The target is an ECF-subfamily RNA polymerase sigma-70 factor from Clostridium gasigenes.

Target sequence: MNEKELIQGLKDGKEKYLYILIDHYGKLFHGIIKSVLCSSHEESFIDQCYNDVILTIWFNIKKYDENKGPFKNWLISLIRFKSIDFKRSCNKMYRNEVLSPNLEDSCNILSEIIKTEEKAELIKAIESLDEIDREVFKLRFLEESTIDDISSKLKISKSTVYTRISRGKIKLKNIIEGVTL

Starting minibinder: SEEEFKELFEDYLDYLIENPEFALEMFGGAETLEELKAKALDFAEQFAGSFSPEFIASLSEEKFEELYEAYLEAQ

Folding the sequences together gives this model.
Amino acid sequence: MNEKELIQGLKDGKEKYLYILIDHYGKLFHGIIKSVLCSSHEESFIDQCYNDVILTIWFNIKKYDENKGPFKNWLISLIRFKSIDFKRSCNKMYRNEVLSPNLEDSCNILSEIIKTEEKAELIKAIESLDEIDREVFKLRFLEESTIDDISSKLKISKSTVYTRISRGKIKLKNIIEGVTL
Amino acid sequence: SEEEFKELFEDYLDYLIENPEFALEMFGGAETLEELKAKALDFAEQFAGSFSPEFIASLSEEKFEELYEAYLEAQ
């Protein structure tokens, strides 16, 4: 697969190219994230950061401009930027447990990307998810519950909540855009 | 918010100052401080959503100068 074909497939919203991206670059992404989130208290957030990076690429690929630099450099810069964002959140939570951590900012990306006129389609797509994913998304979007609240209510780990949100956002975008495989 | 994004962006610049080989990857081709600043702000604009003159004015000129010096050393 050449790089131009991969980029165009991602810009076209074709889900298979996201899996190809992950297959080619996933080790690089994980390596960069681990180099930034290197402390023991940060280790539990590496998977969450990885998932958020994948979504950020997916929803922002149309902003990539080949005239501004190589695609690999765009990916690396984006990953480092998101990793530092997660590092700030991890360090605030570790030092200031009484103060609310800013993990919600990273989890609101889907609501900012999906426009209000598509809300009815979003609700319908959420109802098509399996039971656990459906409940996670209803709590997140309809009740605006925090990740901690969702974890407690559903009795699943915060890591699982993040993973289901990340994977579910990809499924929902695919359903809403009508991509058929 | 703009304030939260400013803090994040300044921490990102600190990371690049401490790891100047990554600044070469991001800013390669910049020959002046102004060109490096322009590349950095263009990157920040992709993620800020909105972007005000007060936000730009609030960024430390000293921090961009530190980044430029690190970038030159890495070349």

All structures and effects on binding described here come from computational prediction, not measurement.

## Design 1: positions 12 and 46

Y12→F/Q46→N weakens the modelled interaction. In the parent sequence, binder Y12 rests against target R80, F81 and I84, while binder Q46 hydrogen-bonds to target W74 and the backbone of K63. The substitutions remove a hydroxyl and shorten an amide side chain, but the variant cannot be placed reliably, and either could be responsible.

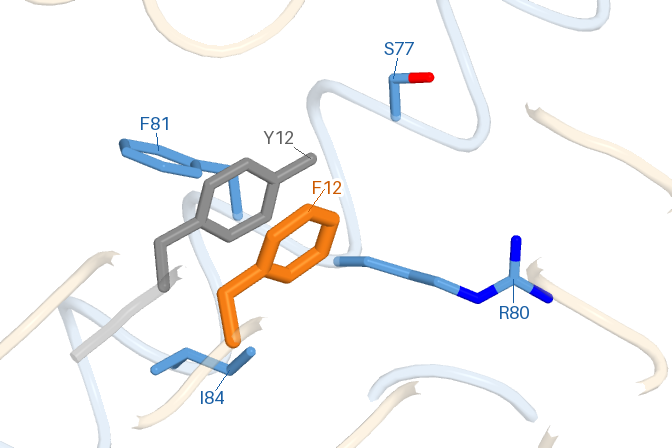
Y12→F near target R80, F81 and I84, with the old side chain gray, the new one orange and target residues blue. Dashes in these pictures mark polar contacts in a single prediction; only those that persist from model to model count as bonds in the text.

## Design 2: positions 25 and 43

The calculation disfavors E25→Y/F43→M, and the binding mode becomes uncertain. Tyrosine cannot reproduce the salt bridge from binder E25 to target R80, and flexible methionine replaces a ring lying against target S77, L78 and F81. Both are plausible costs.

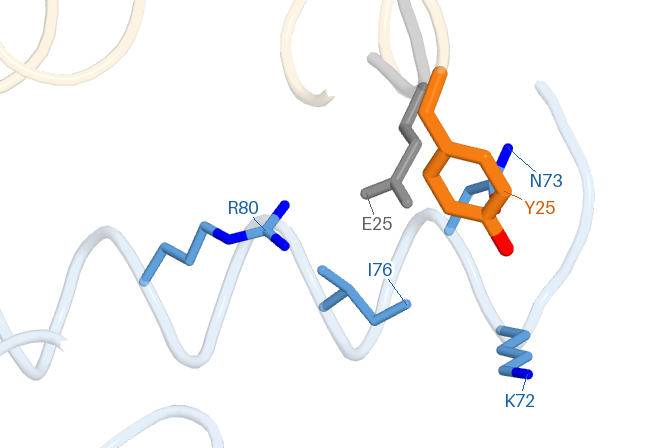
E25→Y, overlaid on the parent pose, near target N73, I76 and R80.

## Design 3: position 15

Y15→I is expected to hurt binding. Binder Y15 touches target V36 and I84, yet with isoleucine no dependable complex emerges. Hydrophobicity alone seems insufficient here, perhaps because a β-branched side chain fits this helical site poorly.

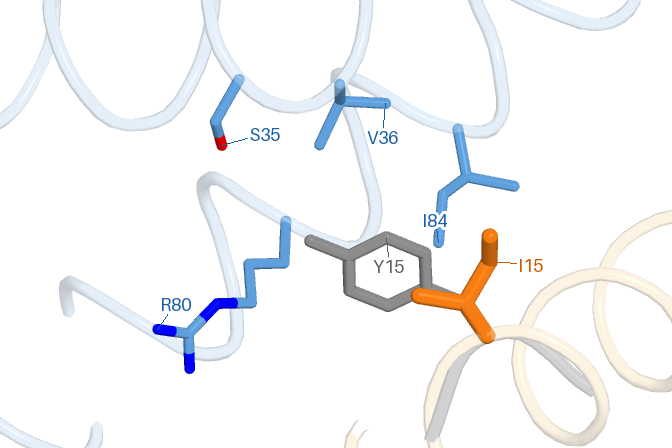
Y15→I, overlaid on the parent pose, near target V36, R80 and I84.

## Design 4: positions 11 and 47

With D11→K/F47→Y, the modelled interaction gets weaker and the pose is unresolved. Binder D11 forms a salt bridge with target R88, which lysine would be expected to repel. Tyrosine also brings a hydroxyl to the nonpolar contact between binder F47 and target L78 and F81.

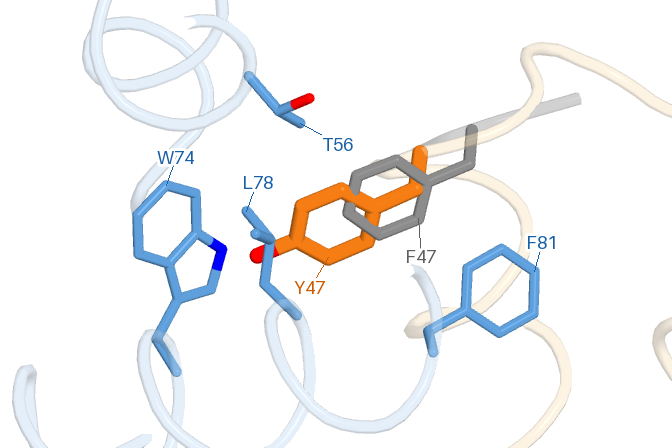
F47→Y, overlaid on the parent pose, near target L78 and F81.

## Design 5: positions 11 and 46

D11→E/Q46→V is disfavored by the calculation. Glutamate preserves the charge facing target R88 but lengthens the side chain, while valine cannot make the hydrogen bonds of binder Q46 and may be too short to reach target K63 and W74. Without a trustworthy pose, these remain conjectures.

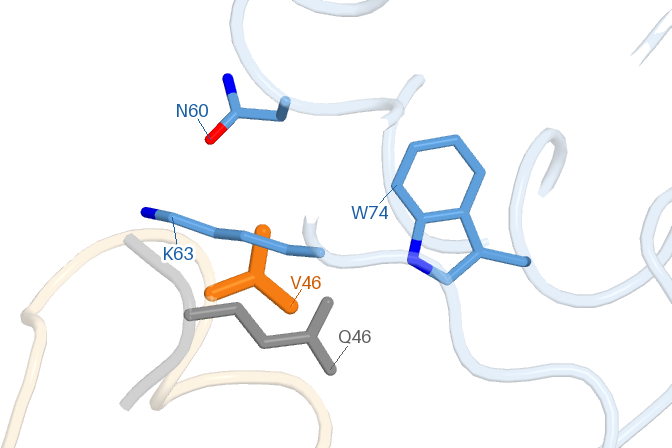
Q46→V near target N60, K63 and W74.

## Design 6: position 15

Y15→D strengthens the modelled interaction. Aspartate gives up the contact with target V36, keeps that with I84 and forms a salt bridge with R80. Binder E25 loses its own bridge to that arginine, while binder Q46 settles against target K63. Alongside the isoleucine result, this suggests that a small acid suits the basic neighborhood better than a hydrophobic residue. This design becomes the parent sequence.

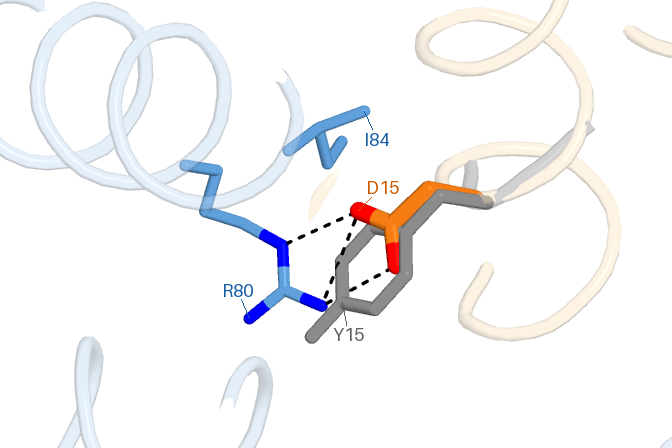
Y15→D near target R80 and I84, with the old binder overlaid on the new pose.

## Design 7: positions 7 and 18

Predicted binding is weaker with E7→I/E18→D. Binder I7 still touches target R88 but forfeits the salt bridge. Binder E18 pairs with target R140 and touches I165, whereas D18 has no persistent partner, probably because it is too short.

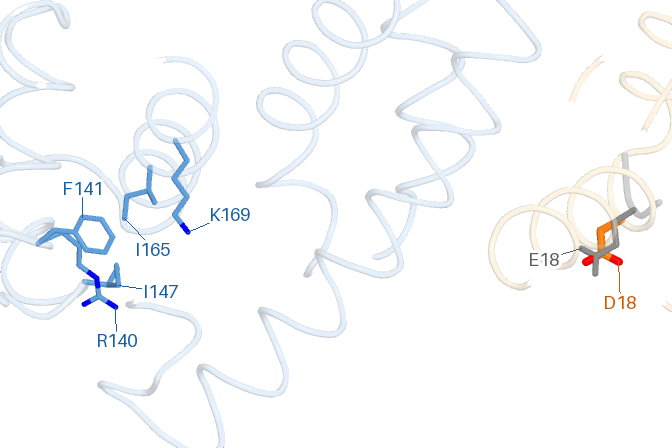
E18→D near target R140 and I165.

## Design 8: positions 4 and 12

The calculation strongly disfavors E4→W/Y12→P and yields no reliable arrangement. Binder E4 only grazes target R88, so the likelier cause is proline, which removes the ring facing target R80, F81 and I84 and may distort the binder's first helix. A cost from the bulky tryptophan cannot be excluded.

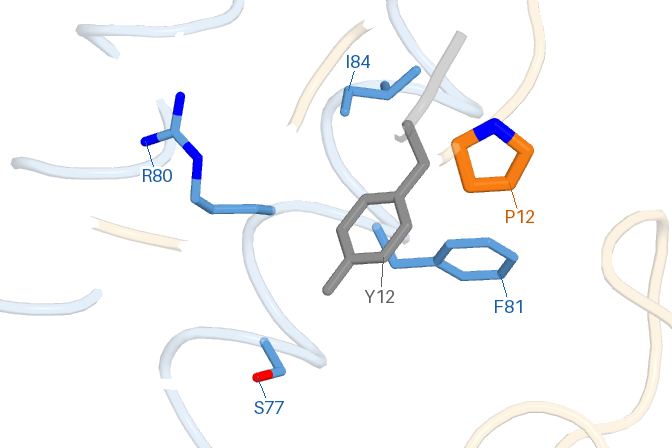
Y12→P, overlaid on the parent pose, near target R80, F81 and I84.

## Design 9: positions 19 and 46

N19→Q/Q46→K makes the modelled interaction much weaker. Lengthening binder N19, a loop residue, may disturb its hydrogen bond to target K169, and lysine at binder position 46 would put a positive charge beside target K63. The placement is too uncertain to confirm either explanation.

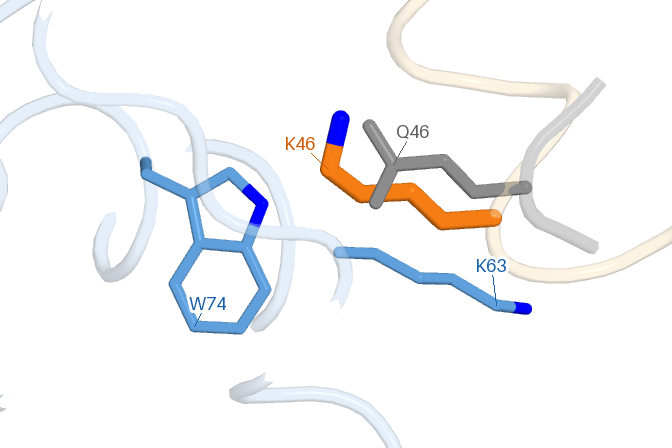
Q46→K, overlaid on the parent pose, near target K63 and W74.

## Design 10: positions 25 and 66

E25→R/E66→M leaves predicted binding essentially unchanged. Binder R25 keeps the hydrogen bond to the backbone of target N73 and also leans against that residue. Binder M66 retains contact with target S159 and Y162 but loses the bond to the S159 backbone. Elsewhere, binder M26 meets target W74 and binder D42 loses its packing with target K68. Gains and losses appear to cancel, and the parent sequence is kept.

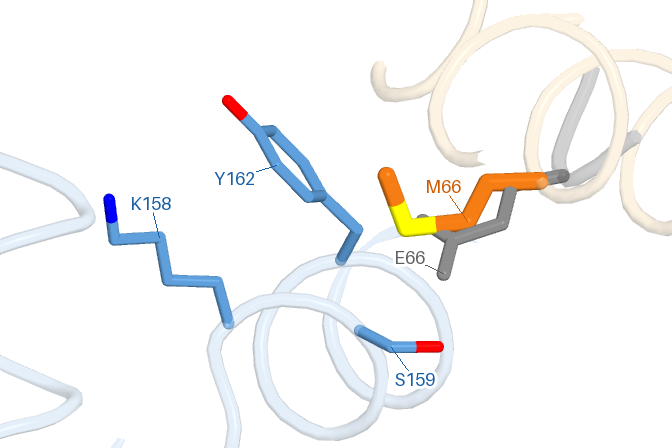
E66→M near target K158, S159 and Y162.

## Design 11: positions 12 and 18

Y12→E/E18→D is expected to hurt substantially, and no credible pose is found. Glutamate puts a charge where the binder's ring covers target F81 and I84, while aspartate again shortens the reach toward target R140. The drop exceeds that of design 7, which shares E18→D, pointing tentatively to position 12.

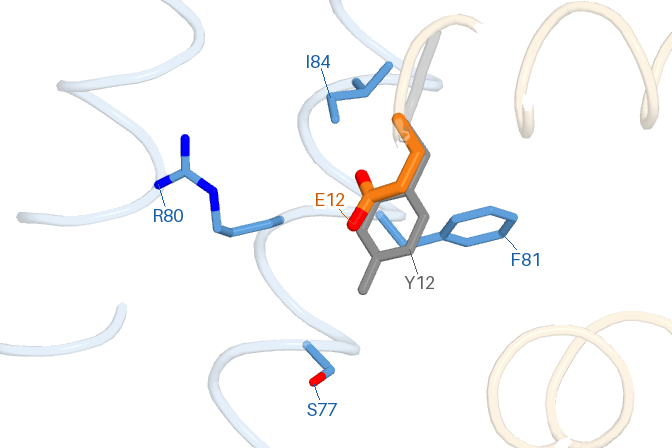
Y12→E, overlaid on the parent pose, near target R80, F81 and I84.

## Design 12: positions 5 and 12

The modelled interaction weakens with F5→L/Y12→T. Binder L5 no longer holds contact with target F81, and binder T12 reaches target F81 and I84 but not R80. The binder shifts, gaining a salt bridge from its E4 to target K92 while losing packing against target K63 and K68. The smaller side chains probably fill the surface around target F81 less well.

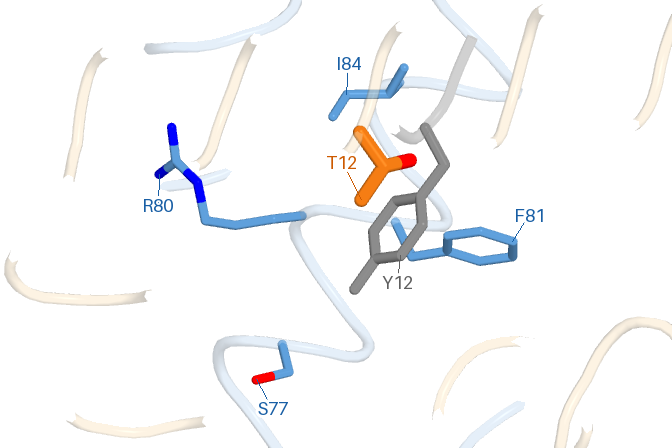
Y12→T near target R80, F81 and I84.

## Design 13: positions 47 and 66

F47→L/E66→F is favored by the calculation. Binder L47 keeps the contact with target F81 but releases N60 and L78, and binder Q46 loses its packing with target K63. Binder F66 trades a hydrogen bond to the target S159 backbone for a broader contact spanning K158, S159 and Y162. The ring is the more evident source of the gain, although neither substitution is tested alone. Both pass into the parent sequence.

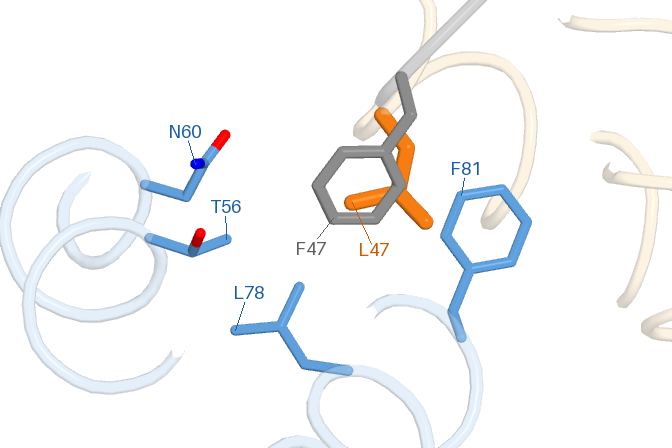
F47→L near target N60, L78 and F81.

## Design 14: positions 8 and 66

L8→K/F66→E is expected to hurt the interaction. Binder K8 forms a salt bridge with target D85 and still touches F81, but abandons I84 and R88, while the restored E66 finds no stable partner. The binder moves, making new contacts with target N73, W74 and I76 but losing its E7 bridge to target R88, Y12 contact with target I84 and D14 bond to target Y162. The new ion pair apparently cannot repay the lost packing.

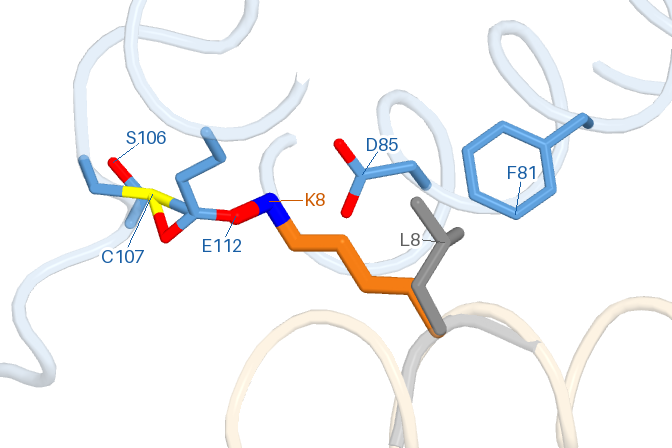
L8→K near target F81 and D85, with the old binder overlaid on the new pose.

## Design 15: positions 26 and 46

With M26→D/Q46→M, the modelled interaction gets stronger, and both substitutions are retained. Binder D26 keeps the contact with target S77 and adds I76 and a salt bridge to R80. Binder E25 and Y12 re-engage that arginine as binder D15 releases it, while binder F22 leaves target I76 and E25 loses its bond to target N73. Binder M46 gives up the hydrogen bond to target W74 but lies against both W74 and K63, keeping the bond to the K63 backbone. A long, uncharged side chain seems to suit this site, though the credit cannot be divided between the substitutions.

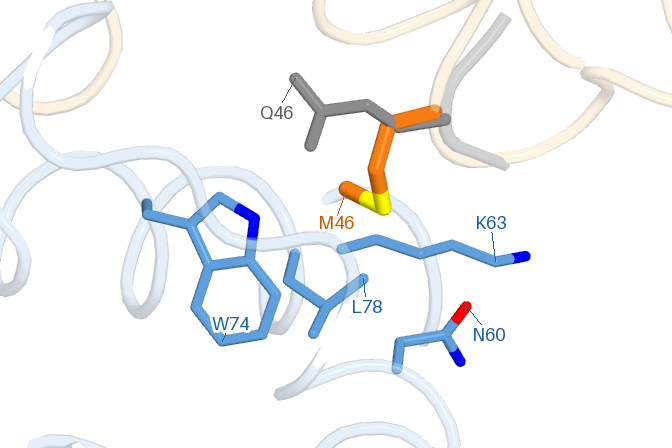
Q46→M near target K63, W74 and L78.

## What the predictions favor

Design 15 is the best overall. It carries Y15→D/M26→D/Q46→M/F47→L/E66→F, has a confidently modelled interface and is predicted to bind far better than the starting sequence.

Final sequence: SEEEFKELFEDYLDDLIENPEFALEDFGGAETLEELKAKALDFAEMLAGSFSPEFIASLSEEKFEFLYEAYLEAQ

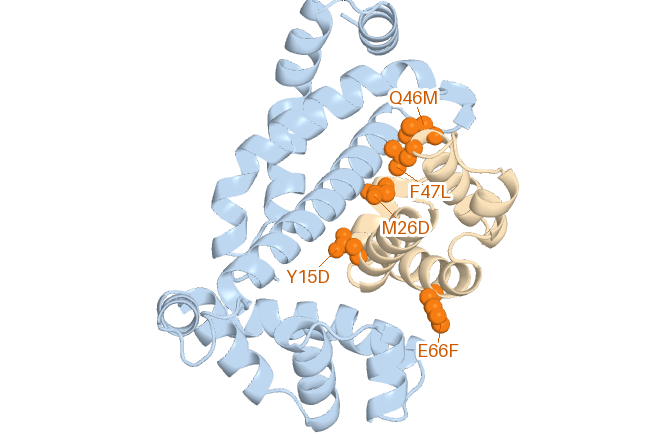
The final complex, with the target pale blue, the binder pale orange and side chains that differ from the start as orange spheres.

The predictions favor a hydrophobic core around target L78, F81 and I84, supplied by binder F5, L8, Y12, F43 and L47. Every design replacing Y12 fares worse, though always with a second substitution. Binder position 46 suits a long, neutral residue beside target K63 and W74, and position 66 an aromatic ring against target K158, S159 and Y162.

Around this core, the favored binder is acidic: E7 and D11 face target R88, E25 and D26 face target R80, and D14 and E18 face target R140. At binder position 15, aspartate is preferred to tyrosine or isoleucine. With the caution that most evidence comes from paired substitutions, the calculations argue against charge or proline in the core, lysine opposite basic target residues, and shorter side chains at binder positions 5, 12, 18 and 46.